# Design review: a three-helix minibinder on a YwqK family antitoxin

## The target and its site

The target is a YwqK family antitoxin from Cystobacterineae, and the chain used here may be only one domain of it. In a toxin-antitoxin system, the antitoxin neutralizes a partner toxin.

Target sequence: MRVGSTPKKPALHGPYVDFWASGQKQSEGQYKDGFRSGRWTFYDANGVKTGETQFENNDYHGQRVEYFPNGAKKMEQNWVKGKREGIEATYAEDGKKVSEVQYSADKPLASK

The site is a mixed surface. Its strands offer the target's Gln26, Phe42, Phe55, Arg64, Glu66, Trp79 and Lys83. Around them, loops supply Arg2, Lys8, Phe35, Arg36, Asn57, Asn58, Asp59, Tyr60, Gly82, Ala105 and Asp106. Oily patches therefore sit among positive, negative and polar groups.

The binder has 63 residues in three helices joined by two short loops.

Starting binder: DKAEKLIKKYEKLAKEAKKKYGPDSQLFIKLEELIYAYKNGASDEQIEYAKFRYEYYKKKYEQ

Structures and verdicts here all come from computation; no experiment stands behind any of them. Each step was compared with the reference, the best design so far, which at first was the starting binder.

## Helix 1, the first loop and the start of helix 2

Step 1 paired two swaps, lysine 18 to arginine and phenylalanine 28 to isoleucine. Predicted affinity went down, and the reference stayed. In the reference, the binder's Lys18, near the end of helix 1, formed a salt bridge with the target's Asp18 and a hydrogen bond to its Gln26. Phe28, on helix 2, only grazed the target's Arg36. The variant could not be placed reliably, so its new contacts are unknown. Arginine keeps the charge but is bulkier, which may have upset the fit at Lys18.

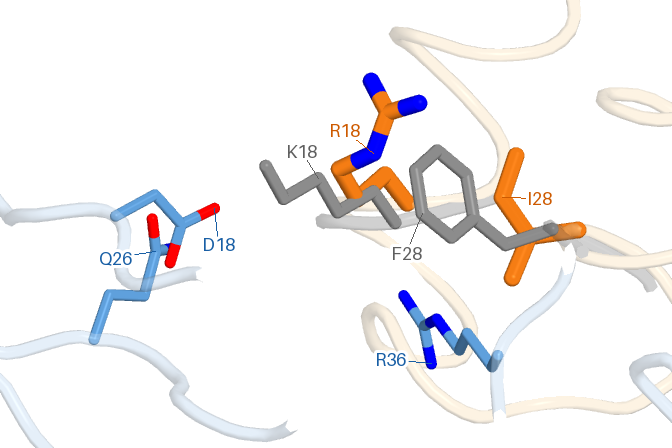
Lysine 18 to arginine and phenylalanine 28 to isoleucine, with the old side chains in gray, the new ones in orange and the target's Asp18, Gln26 and Arg36 in blue. The close-ups each come from a single predicted structure, whose polar contacts are dashed; the text counts only contacts that most of the models share.

Step 2 combined glutamine 26 to serine with isoleucine 29 to leucine. The pair was expected to weaken binding severely, so the reference stayed. Both residues lie early in helix 2. Gln26 had rested on the target's Tyr60, while Ile29 had nestled against Arg36, Phe55 and Asn58. No dependable model of the variant emerged. Serine is much shorter than glutamine, so lost reach toward Tyr60 is a plausible part of the cost.

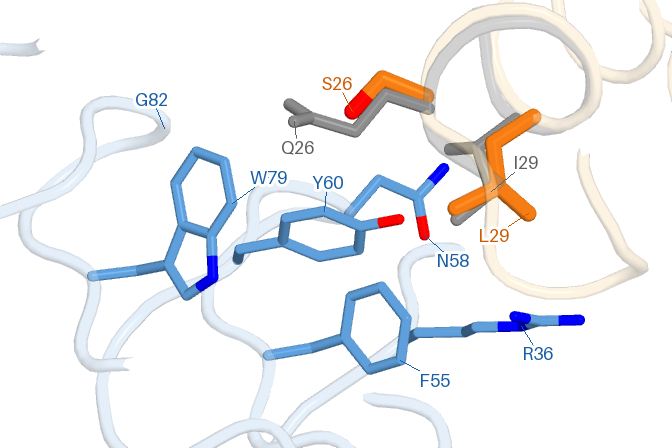
Glutamine 26 to serine and isoleucine 29 to leucine, near the target's Arg36, Phe55, Asn58, Tyr60, Trp79 and Gly82.

Step 3 was a variant with lysine 18 to serine and aspartate 24 to arginine. The computed verdict was strongly destabilizing for binding, and neither swap was kept. Serine has no charge to offer the target's Asp18. Asp24, in the first loop, had formed a salt bridge with the target's Arg64, hydrogen bonded to Thr53 and lain against Phe42. The new pose was too uncertain to read, but an arginine facing Arg64 would probably swap attraction for repulsion.

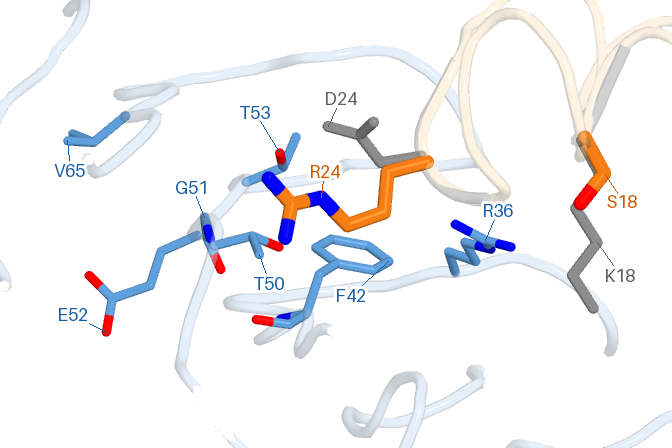
Aspartate 24 to arginine and lysine 18 to serine, laid onto the earlier design's pose, near the target's Arg36, Phe42, Thr50, Gly51, Glu52, Thr53 and Val65.

## The face of helix 2 and its neighbors

Step 4 made the swaps phenylalanine 28 to lysine and lysine 60 to glutamine. Predicted affinity stayed about the same, so the reference was left unchanged. Lys28 came near the target's Arg36, a like charge. At the far end of helix 3, Lys60 had paired with the target's Asp106 while sitting close to Arg84; Gln60 held no lasting contact. The pose also moved. Escaping the like charge of Arg84 may have offset some of the lost attraction to Asp106.

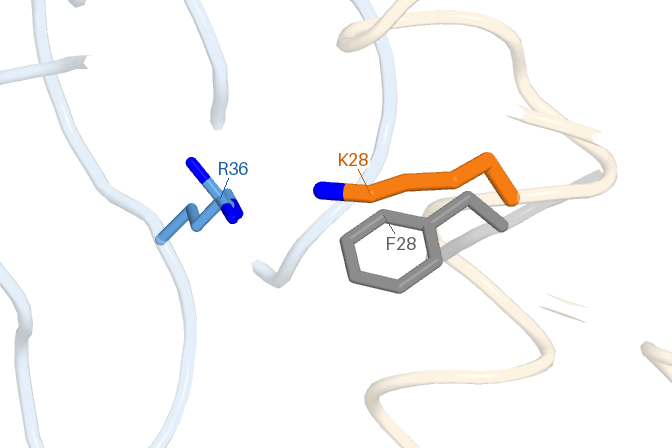
Phenylalanine 28 to lysine, beside the target's Arg36.

Step 5 brought together glutamine 26 to leucine, glutamate 32 to glutamine and glutamate 33 to leucine. The trio was expected to weaken binding by a large margin and was dropped. Gln26 had covered the target's Tyr60, Glu32 had skimmed Arg36, and Glu33 had hydrogen bonded to Asn58. The variant's contacts could not be resolved. Leucine cannot hydrogen bond through its side chain, so replacing Glu33 probably left Asn58 without its polar partner.

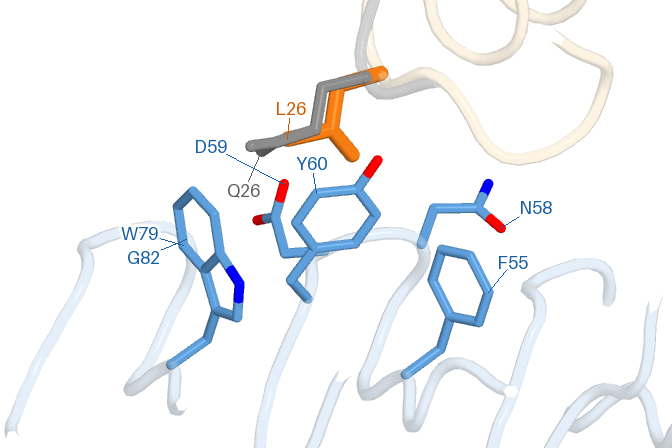
Glutamine 26 to leucine, near the target's Phe55, Asn58, Asp59, Tyr60, Trp79 and Gly82.

Step 6 was a variant with aspartate 24 to lysine, alanine 42 to serine and tyrosine 57 to threonine. The modelled verdict was strongly destabilizing for binding, leaving the reference in place. Asp24 had its salt bridge with the target's Arg64. Ala42, in the second loop, had no lasting contact, and Tyr57, on helix 3, made only slight contact with Gly82. No trustworthy pose followed. The clearest suspect is the reversed charge at position 24, which would face Arg64 with a like charge.

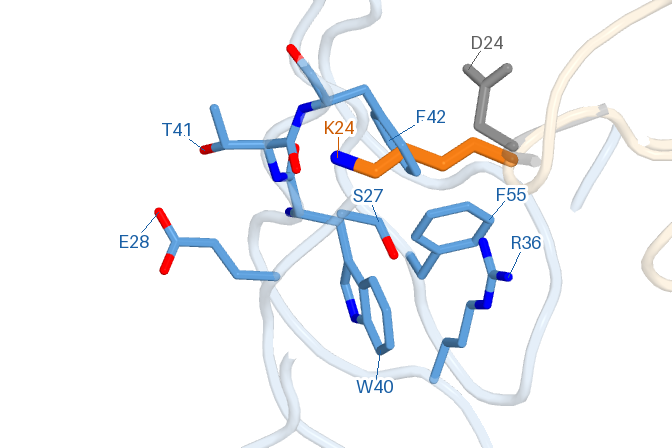
Aspartate 24 to lysine, laid onto the earlier design's pose, near the target's Ser27, Glu28, Arg36, Trp40, Thr41, Phe42 and Phe55.

Step 7 joined isoleucine 29 to leucine with lysine 60 to isoleucine. Predicted affinity went down, and both swaps were set aside. Leu29 still lay against the target's Arg36 and Phe55 but lost Asn58. Ile60 made no lasting contact, where Lys60 had held Asp106 by a salt bridge. The pose shifted as well. An uncharged side chain cannot replace that salt bridge, which likely contributed, though the two swaps cannot be separated.

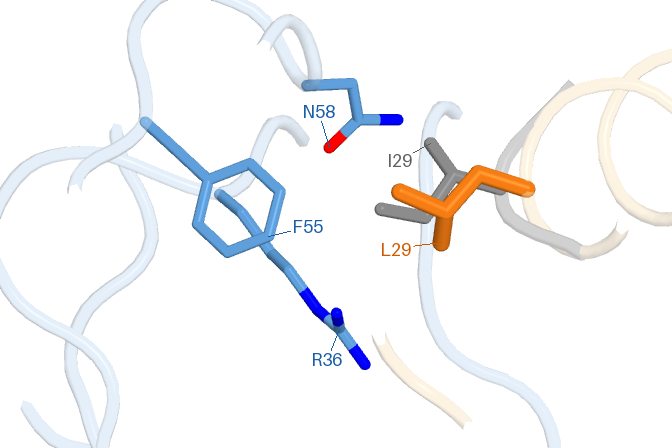
Isoleucine 29 to leucine, near the target's Arg36, Phe55 and Asn58.

## The first loop and the length of helix 2

Step 8 put proline 23 to valine together with lysine 30 to isoleucine. The pair was expected to improve binding plainly, and both swaps were carried forward into a new reference. Val23, in the first loop, kept Pro23's place on the target's Phe42 and its backbone hydrogen bond to Arg36, and added contact with Gln26. Ile30, on helix 2, gave up Lys30's salt bridge with Asp59 and its hydrogen bond to the backbone of Asn58. As the pose shifted, the binder's Gln26 reached Gly82 and its Tyr56 reached Lys83. The added cover around Val23 may have helped, but the contacts do not show why losing Lys30's bonds was tolerated.

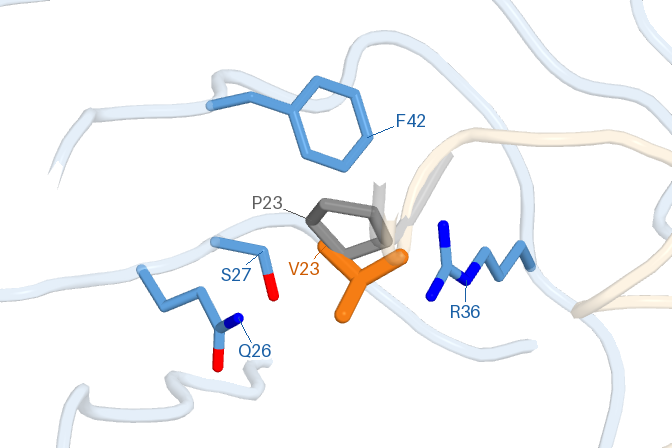
Proline 23 to valine, near the target's Gln26, Ser27, Arg36 and Phe42.

Step 9 tested phenylalanine 28 to isoleucine, glutamate 33 to glutamine and glycine 41 to alanine as one variant. The predicted verdict was strongly destabilizing for binding, so the new reference held. Gln33 kept both of Glu33's partners, the target's Phe35 and Asn58. Ile28 lost a slight touch on Arg36, and position 41 had no lasting contact either way. Elsewhere, Val23 lost Gln26 and its bond to Arg36, while the binder's Gln26 lost Gly82. The edited positions alone do not explain so large a drop.

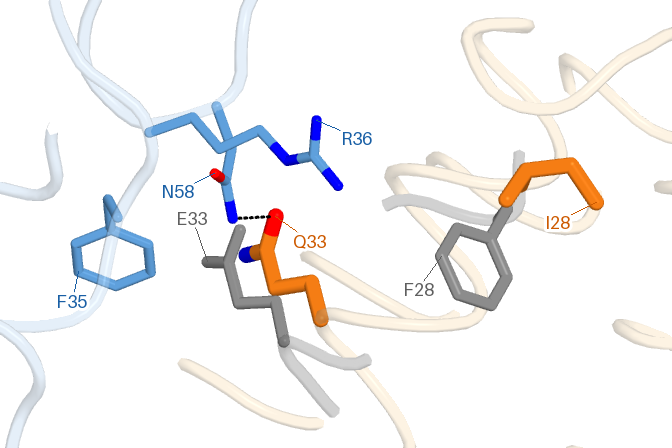
Glutamate 33 to glutamine and phenylalanine 28 to isoleucine, near the target's Phe35, Arg36 and Asn58.

Step 10 combined lysine 2 to glutamate, aspartate 24 to glutamate and glutamine 26 to methionine. Predicted affinity stayed about the same, and the reference was retained. Position 2, on helix 1, touched nothing before or after. Glu24 kept the target's Phe42 and the backbone bond to Tyr60 but lost the salt bridge with Arg64. Met26 traded Gly82 for Asn58 and Asp59 while staying on Tyr60. Methionine is long and flexible enough to keep covering that ring, which may have softened the other losses.

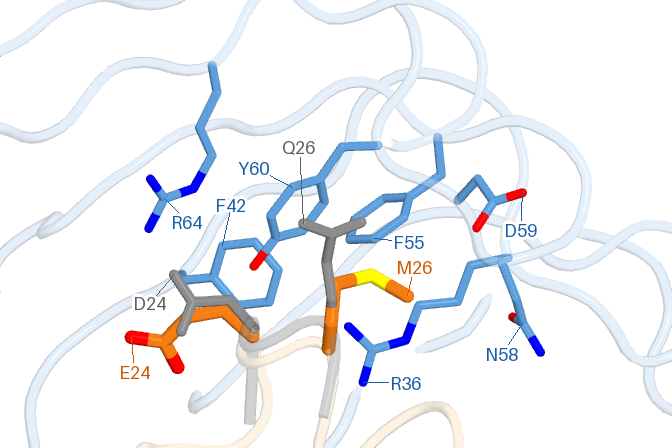
Aspartate 24 to glutamate and glutamine 26 to methionine, near the target's Arg36, Phe42, Phe55, Asn58, Asp59, Tyr60 and Arg64.

Step 11 made three swaps: glutamine 26 to methionine, isoleucine 29 to serine and lysine 39 to tyrosine. They were expected to weaken binding, and none was kept. Met26 covered the target's Asp59, Tyr60, Trp79 and Gly82. Ser29 gained a hydrogen bond to the backbone of Asn58 but let go of Arg36 and Phe55. Tyr39, near the end of helix 2, brushed Val3, Thr6, Pro7 and Lys9 without settling. Serine is small and polar, a likely poor match for the oily Phe55.

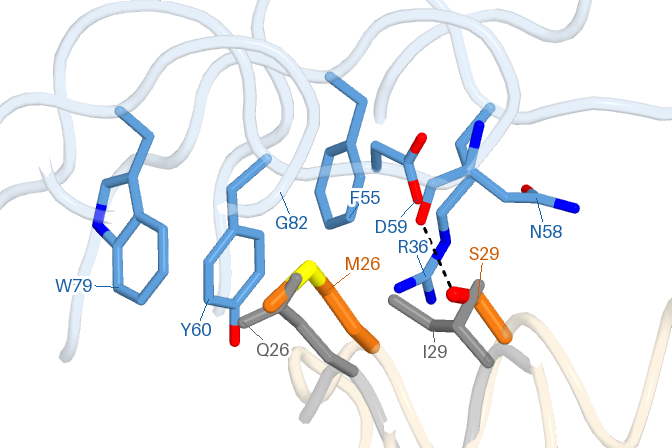
Glutamine 26 to methionine and isoleucine 29 to serine, near the target's Arg36, Phe55, Asn58, Asp59, Tyr60, Trp79 and Gly82.

## The first loop, helix 2 and the arginine on helix 3

Step 12 was a variant with serine 25 to isoleucine, glutamate 32 to leucine and arginine 53 to lysine. Its computed verdict was strongly destabilizing for binding, and the reference stood. Ser25 had just touched the target's Tyr60, and Glu32 had no lasting contact. Arg53, on helix 3, had held Asp59 through a salt bridge. The variant's pose was unreliable. Lysine keeps the positive charge, so charge alone does not account for the result, and the blame cannot be divided.

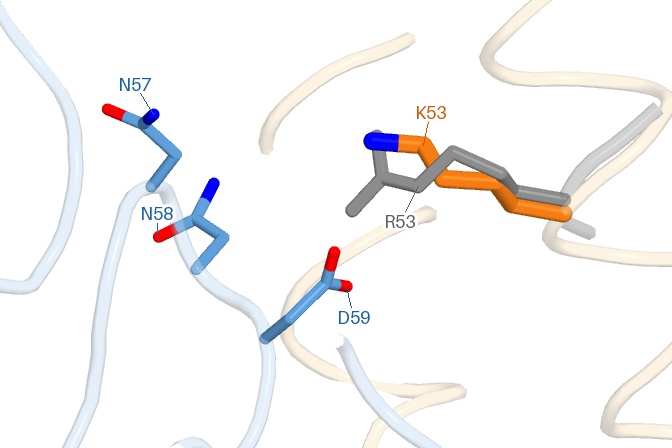
Arginine 53 to lysine, laid onto the earlier design's pose, near the target's Asn57, Asn58 and Asp59.

Step 13 paired valine 23 to proline with isoleucine 29 to alanine. Predicted affinity went down, so valine and isoleucine stayed. Pro23 kept the target's Phe42 and the backbone bond to Arg36 but lost Gln26. Ala29 touched only Asn58, having lost Arg36 and Phe55. The binder's Lys18 and Gln26 gained hydrogen bonds, yet Tyr56 lost Lys83. Alanine's small side chain probably left Phe55 uncovered.

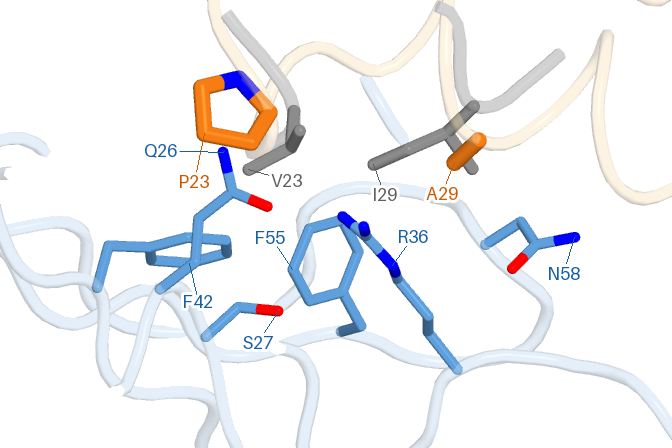
Valine 23 to proline and isoleucine 29 to alanine, near the target's Gln26, Ser27, Arg36, Phe42, Phe55 and Asn58.

Step 14 joined alanine 3 to isoleucine, aspartate 24 to glutamate and isoleucine 29 to serine. The set was expected to weaken binding severely and was rejected. Position 3, on helix 1, had no lasting contact in either design. Glu24 kept the target's Phe42, Tyr60 and Arg64 but came close to the like-charged Glu66. Ser29 held only Asn58. The loss of oily cover at position 29 is the likelier cost, though the swaps were not separated.

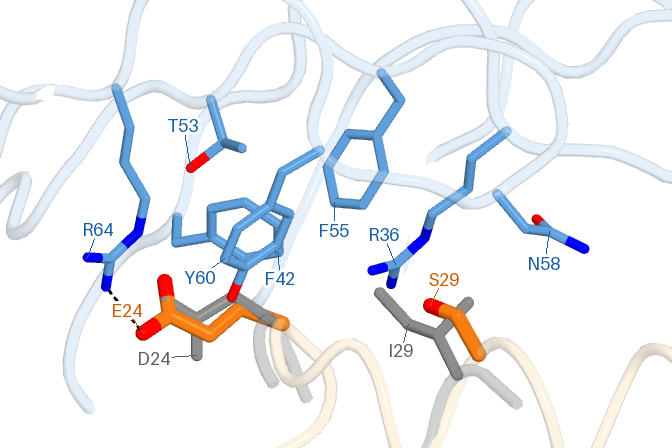
Aspartate 24 to glutamate and isoleucine 29 to serine, near the target's Arg36, Phe42, Thr53, Phe55, Asn58, Tyr60 and Arg64.

Step 15 was a variant with lysine 18 to glutamate, glutamine 26 to serine and glutamate 33 to aspartate. The modelled verdict was strongly destabilizing for binding, and the reference remained. Lys18 now only skimmed the target's Gln26. The binder's Gln26 had covered Tyr60 and Gly82, and Glu33 had met Phe35 and Asn58. The new contacts could not be trusted. Serine and aspartate are both shorter than the residues they replaced, so reach may have been lost at two places.

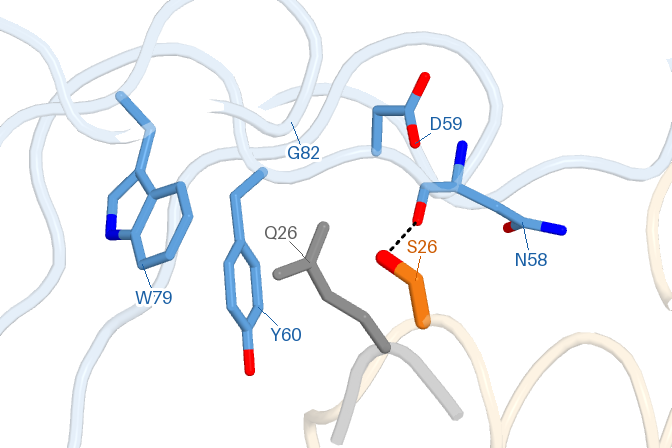
Glutamine 26 to serine, near the target's Asn58, Asp59, Tyr60, Trp79 and Gly82.

Step 16 combined glutamine 26 to serine, glutamate 33 to aspartate and arginine 53 to asparagine. Predicted affinity went down sharply, and all three swaps were discarded. The first two put the same contacts at risk as before, those with the target's Tyr60, Gly82, Phe35 and Asn58. The third removed the positive charge that Arg53 had set against Asp59. No firm pose was available, but neutral asparagine cannot form that salt bridge, a probable further cost.

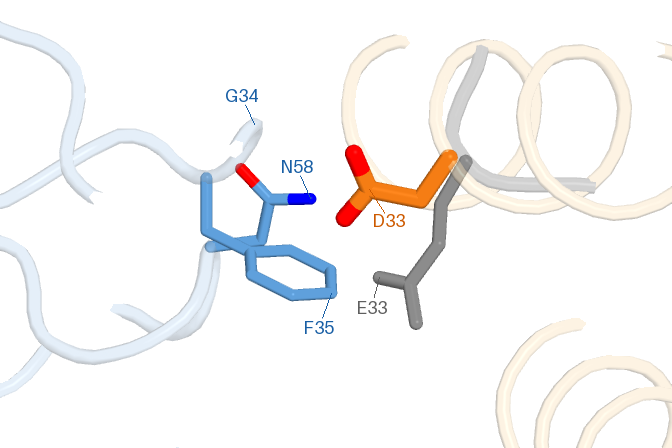
Glutamate 33 to aspartate, laid onto the earlier design's pose, near the target's Gly34, Phe35 and Asn58.

## The end of helix 2 and the first loop

Step 17 made the swaps lysine 39 to arginine, asparagine 40 to aspartate and phenylalanine 52 to glutamate. They were expected to improve binding plainly, and all three were carried forward with Val23 and Ile30 as the new reference. Asn40, at the end of helix 2, had lain against the target's Lys8; Asp40 formed a salt bridge with Arg2. Arg39 lost a slight touch on Thr6, and position 52, on helix 3, had no lasting contact before or after. The binder's Gln26 gained a hydrogen bond to the backbone of Gly82, while Val23 and Tyr36 each lost one. Aspartate's negative charge suits Arg2, a likely part of the gain.

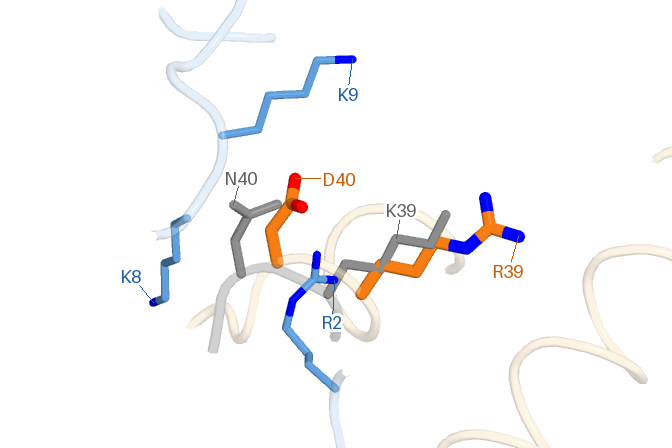
Asparagine 40 to aspartate and lysine 39 to arginine, near the target's Arg2, Lys8 and Lys9.

Step 18 was a variant with valine 23 to proline, glutamine 26 to glutamate and aspartate 40 to asparagine. The predicted verdict was destabilizing for binding, so the reference held. Pro23 regained a backbone bond to the target's Arg36 but lost Gln26. Glu26 kept Tyr60 and lost Gly82. Asn40 exchanged the salt bridge with Arg2 for a hydrogen bond to the backbone of Lys9. The pose moved, and Tyr56 and Tyr57 lost contacts on helix 3's side. Losing the charge at position 40 probably mattered, but it was one change among several.

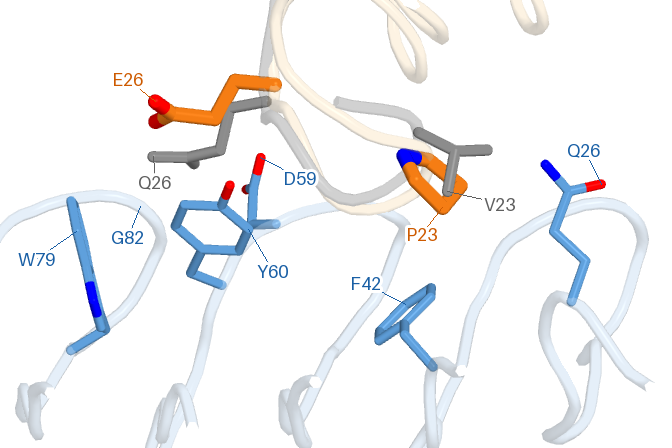
Glutamine 26 to glutamate and valine 23 to proline, near the target's Gln26, Phe42, Asp59, Tyr60, Trp79 and Gly82.

Step 19 brought together valine 23 to proline, isoleucine 29 to alanine and aspartate 40 to asparagine. Predicted affinity went down, and the reference was kept. Pro23 again lost the target's Gln26, Ala29 held only Arg36, and Asn40 lay against Lys9 with no salt bridge to Arg2. The pose shifted: the binder's Gln26 lost Gly82, and Glu33 lost its hydrogen bond to Asn58. Alanine is too small to cover what isoleucine did, a likely share of the loss.

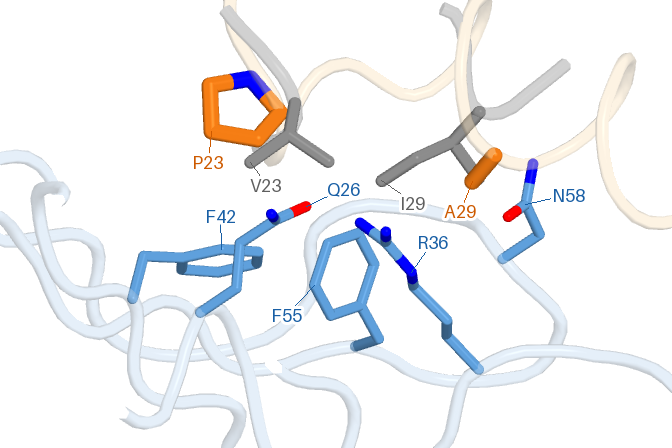
Isoleucine 29 to alanine and valine 23 to proline, near the target's Gln26, Arg36, Phe42, Phe55 and Asn58.

## What this target wants from a binder

The best design overall was the reference from step 17, predicted to bind far better than the starting binder. It carries Val23, Ile30, Arg39, Asp40 and Glu52, and its interface was modelled with confidence.

Final binder: DKAEKLIKKYEKLAKEAKKKYGVDSQLFIILEELIYAYRDGASDEQIEYAKERYEYYKKKYEQ

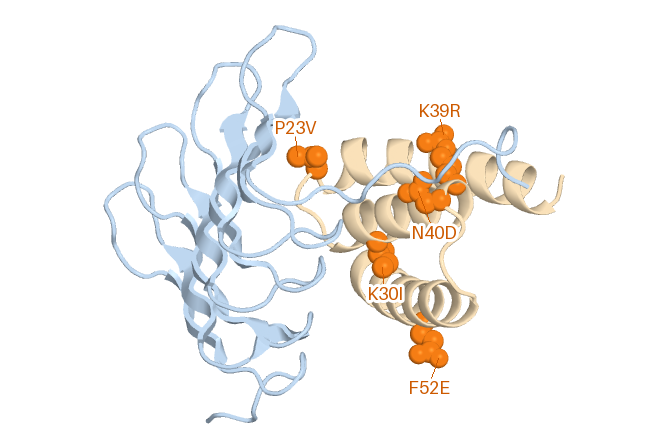
The whole final complex, with the target in pale blue, the binder in pale orange and the side chains that differ from the start as orange spheres.

The predictions favor an oily center framed by matched charges. At position 29, isoleucine covers the target's Arg36, Phe55 and Asn58; every variant with leucine, serine or alanine there was predicted to be worse, always alongside other swaps. Valine at 23 adds cover over Gln26 and Phe42, and each return to proline came in a weaker combination.

Position 26 seems to want a long side chain over Tyr60 and Gly82. Serine appeared only in strongly weakened variants, while methionine held level in one combination and fell in another. At 33, glutamate meets Phe35 and Asn58, and no replacement did well, even glutamine, which kept those contacts.

Charge needs the right sign. The predictions favor a negative residue at 24, facing Arg64. Aspartate is the safer choice, since glutamate's results were mixed, and lysine or arginine are best avoided. Aspartate at 40 suits Arg2, and arginine at 53 suits Asp59. Lysine at 60 pairs with Asp106, though losing it was not always costly. Lysine at 18 is worth keeping, as none of its replacements fared well. On helix 3, Tyr56 and Tyr57 also reach Lys83, Gly82, Asp59 and Asp106 in the final model.

Most of these lessons rest on swaps made together. Testing them singly, above all at 23, 30 and 40, would show which ones carry the predicted gain.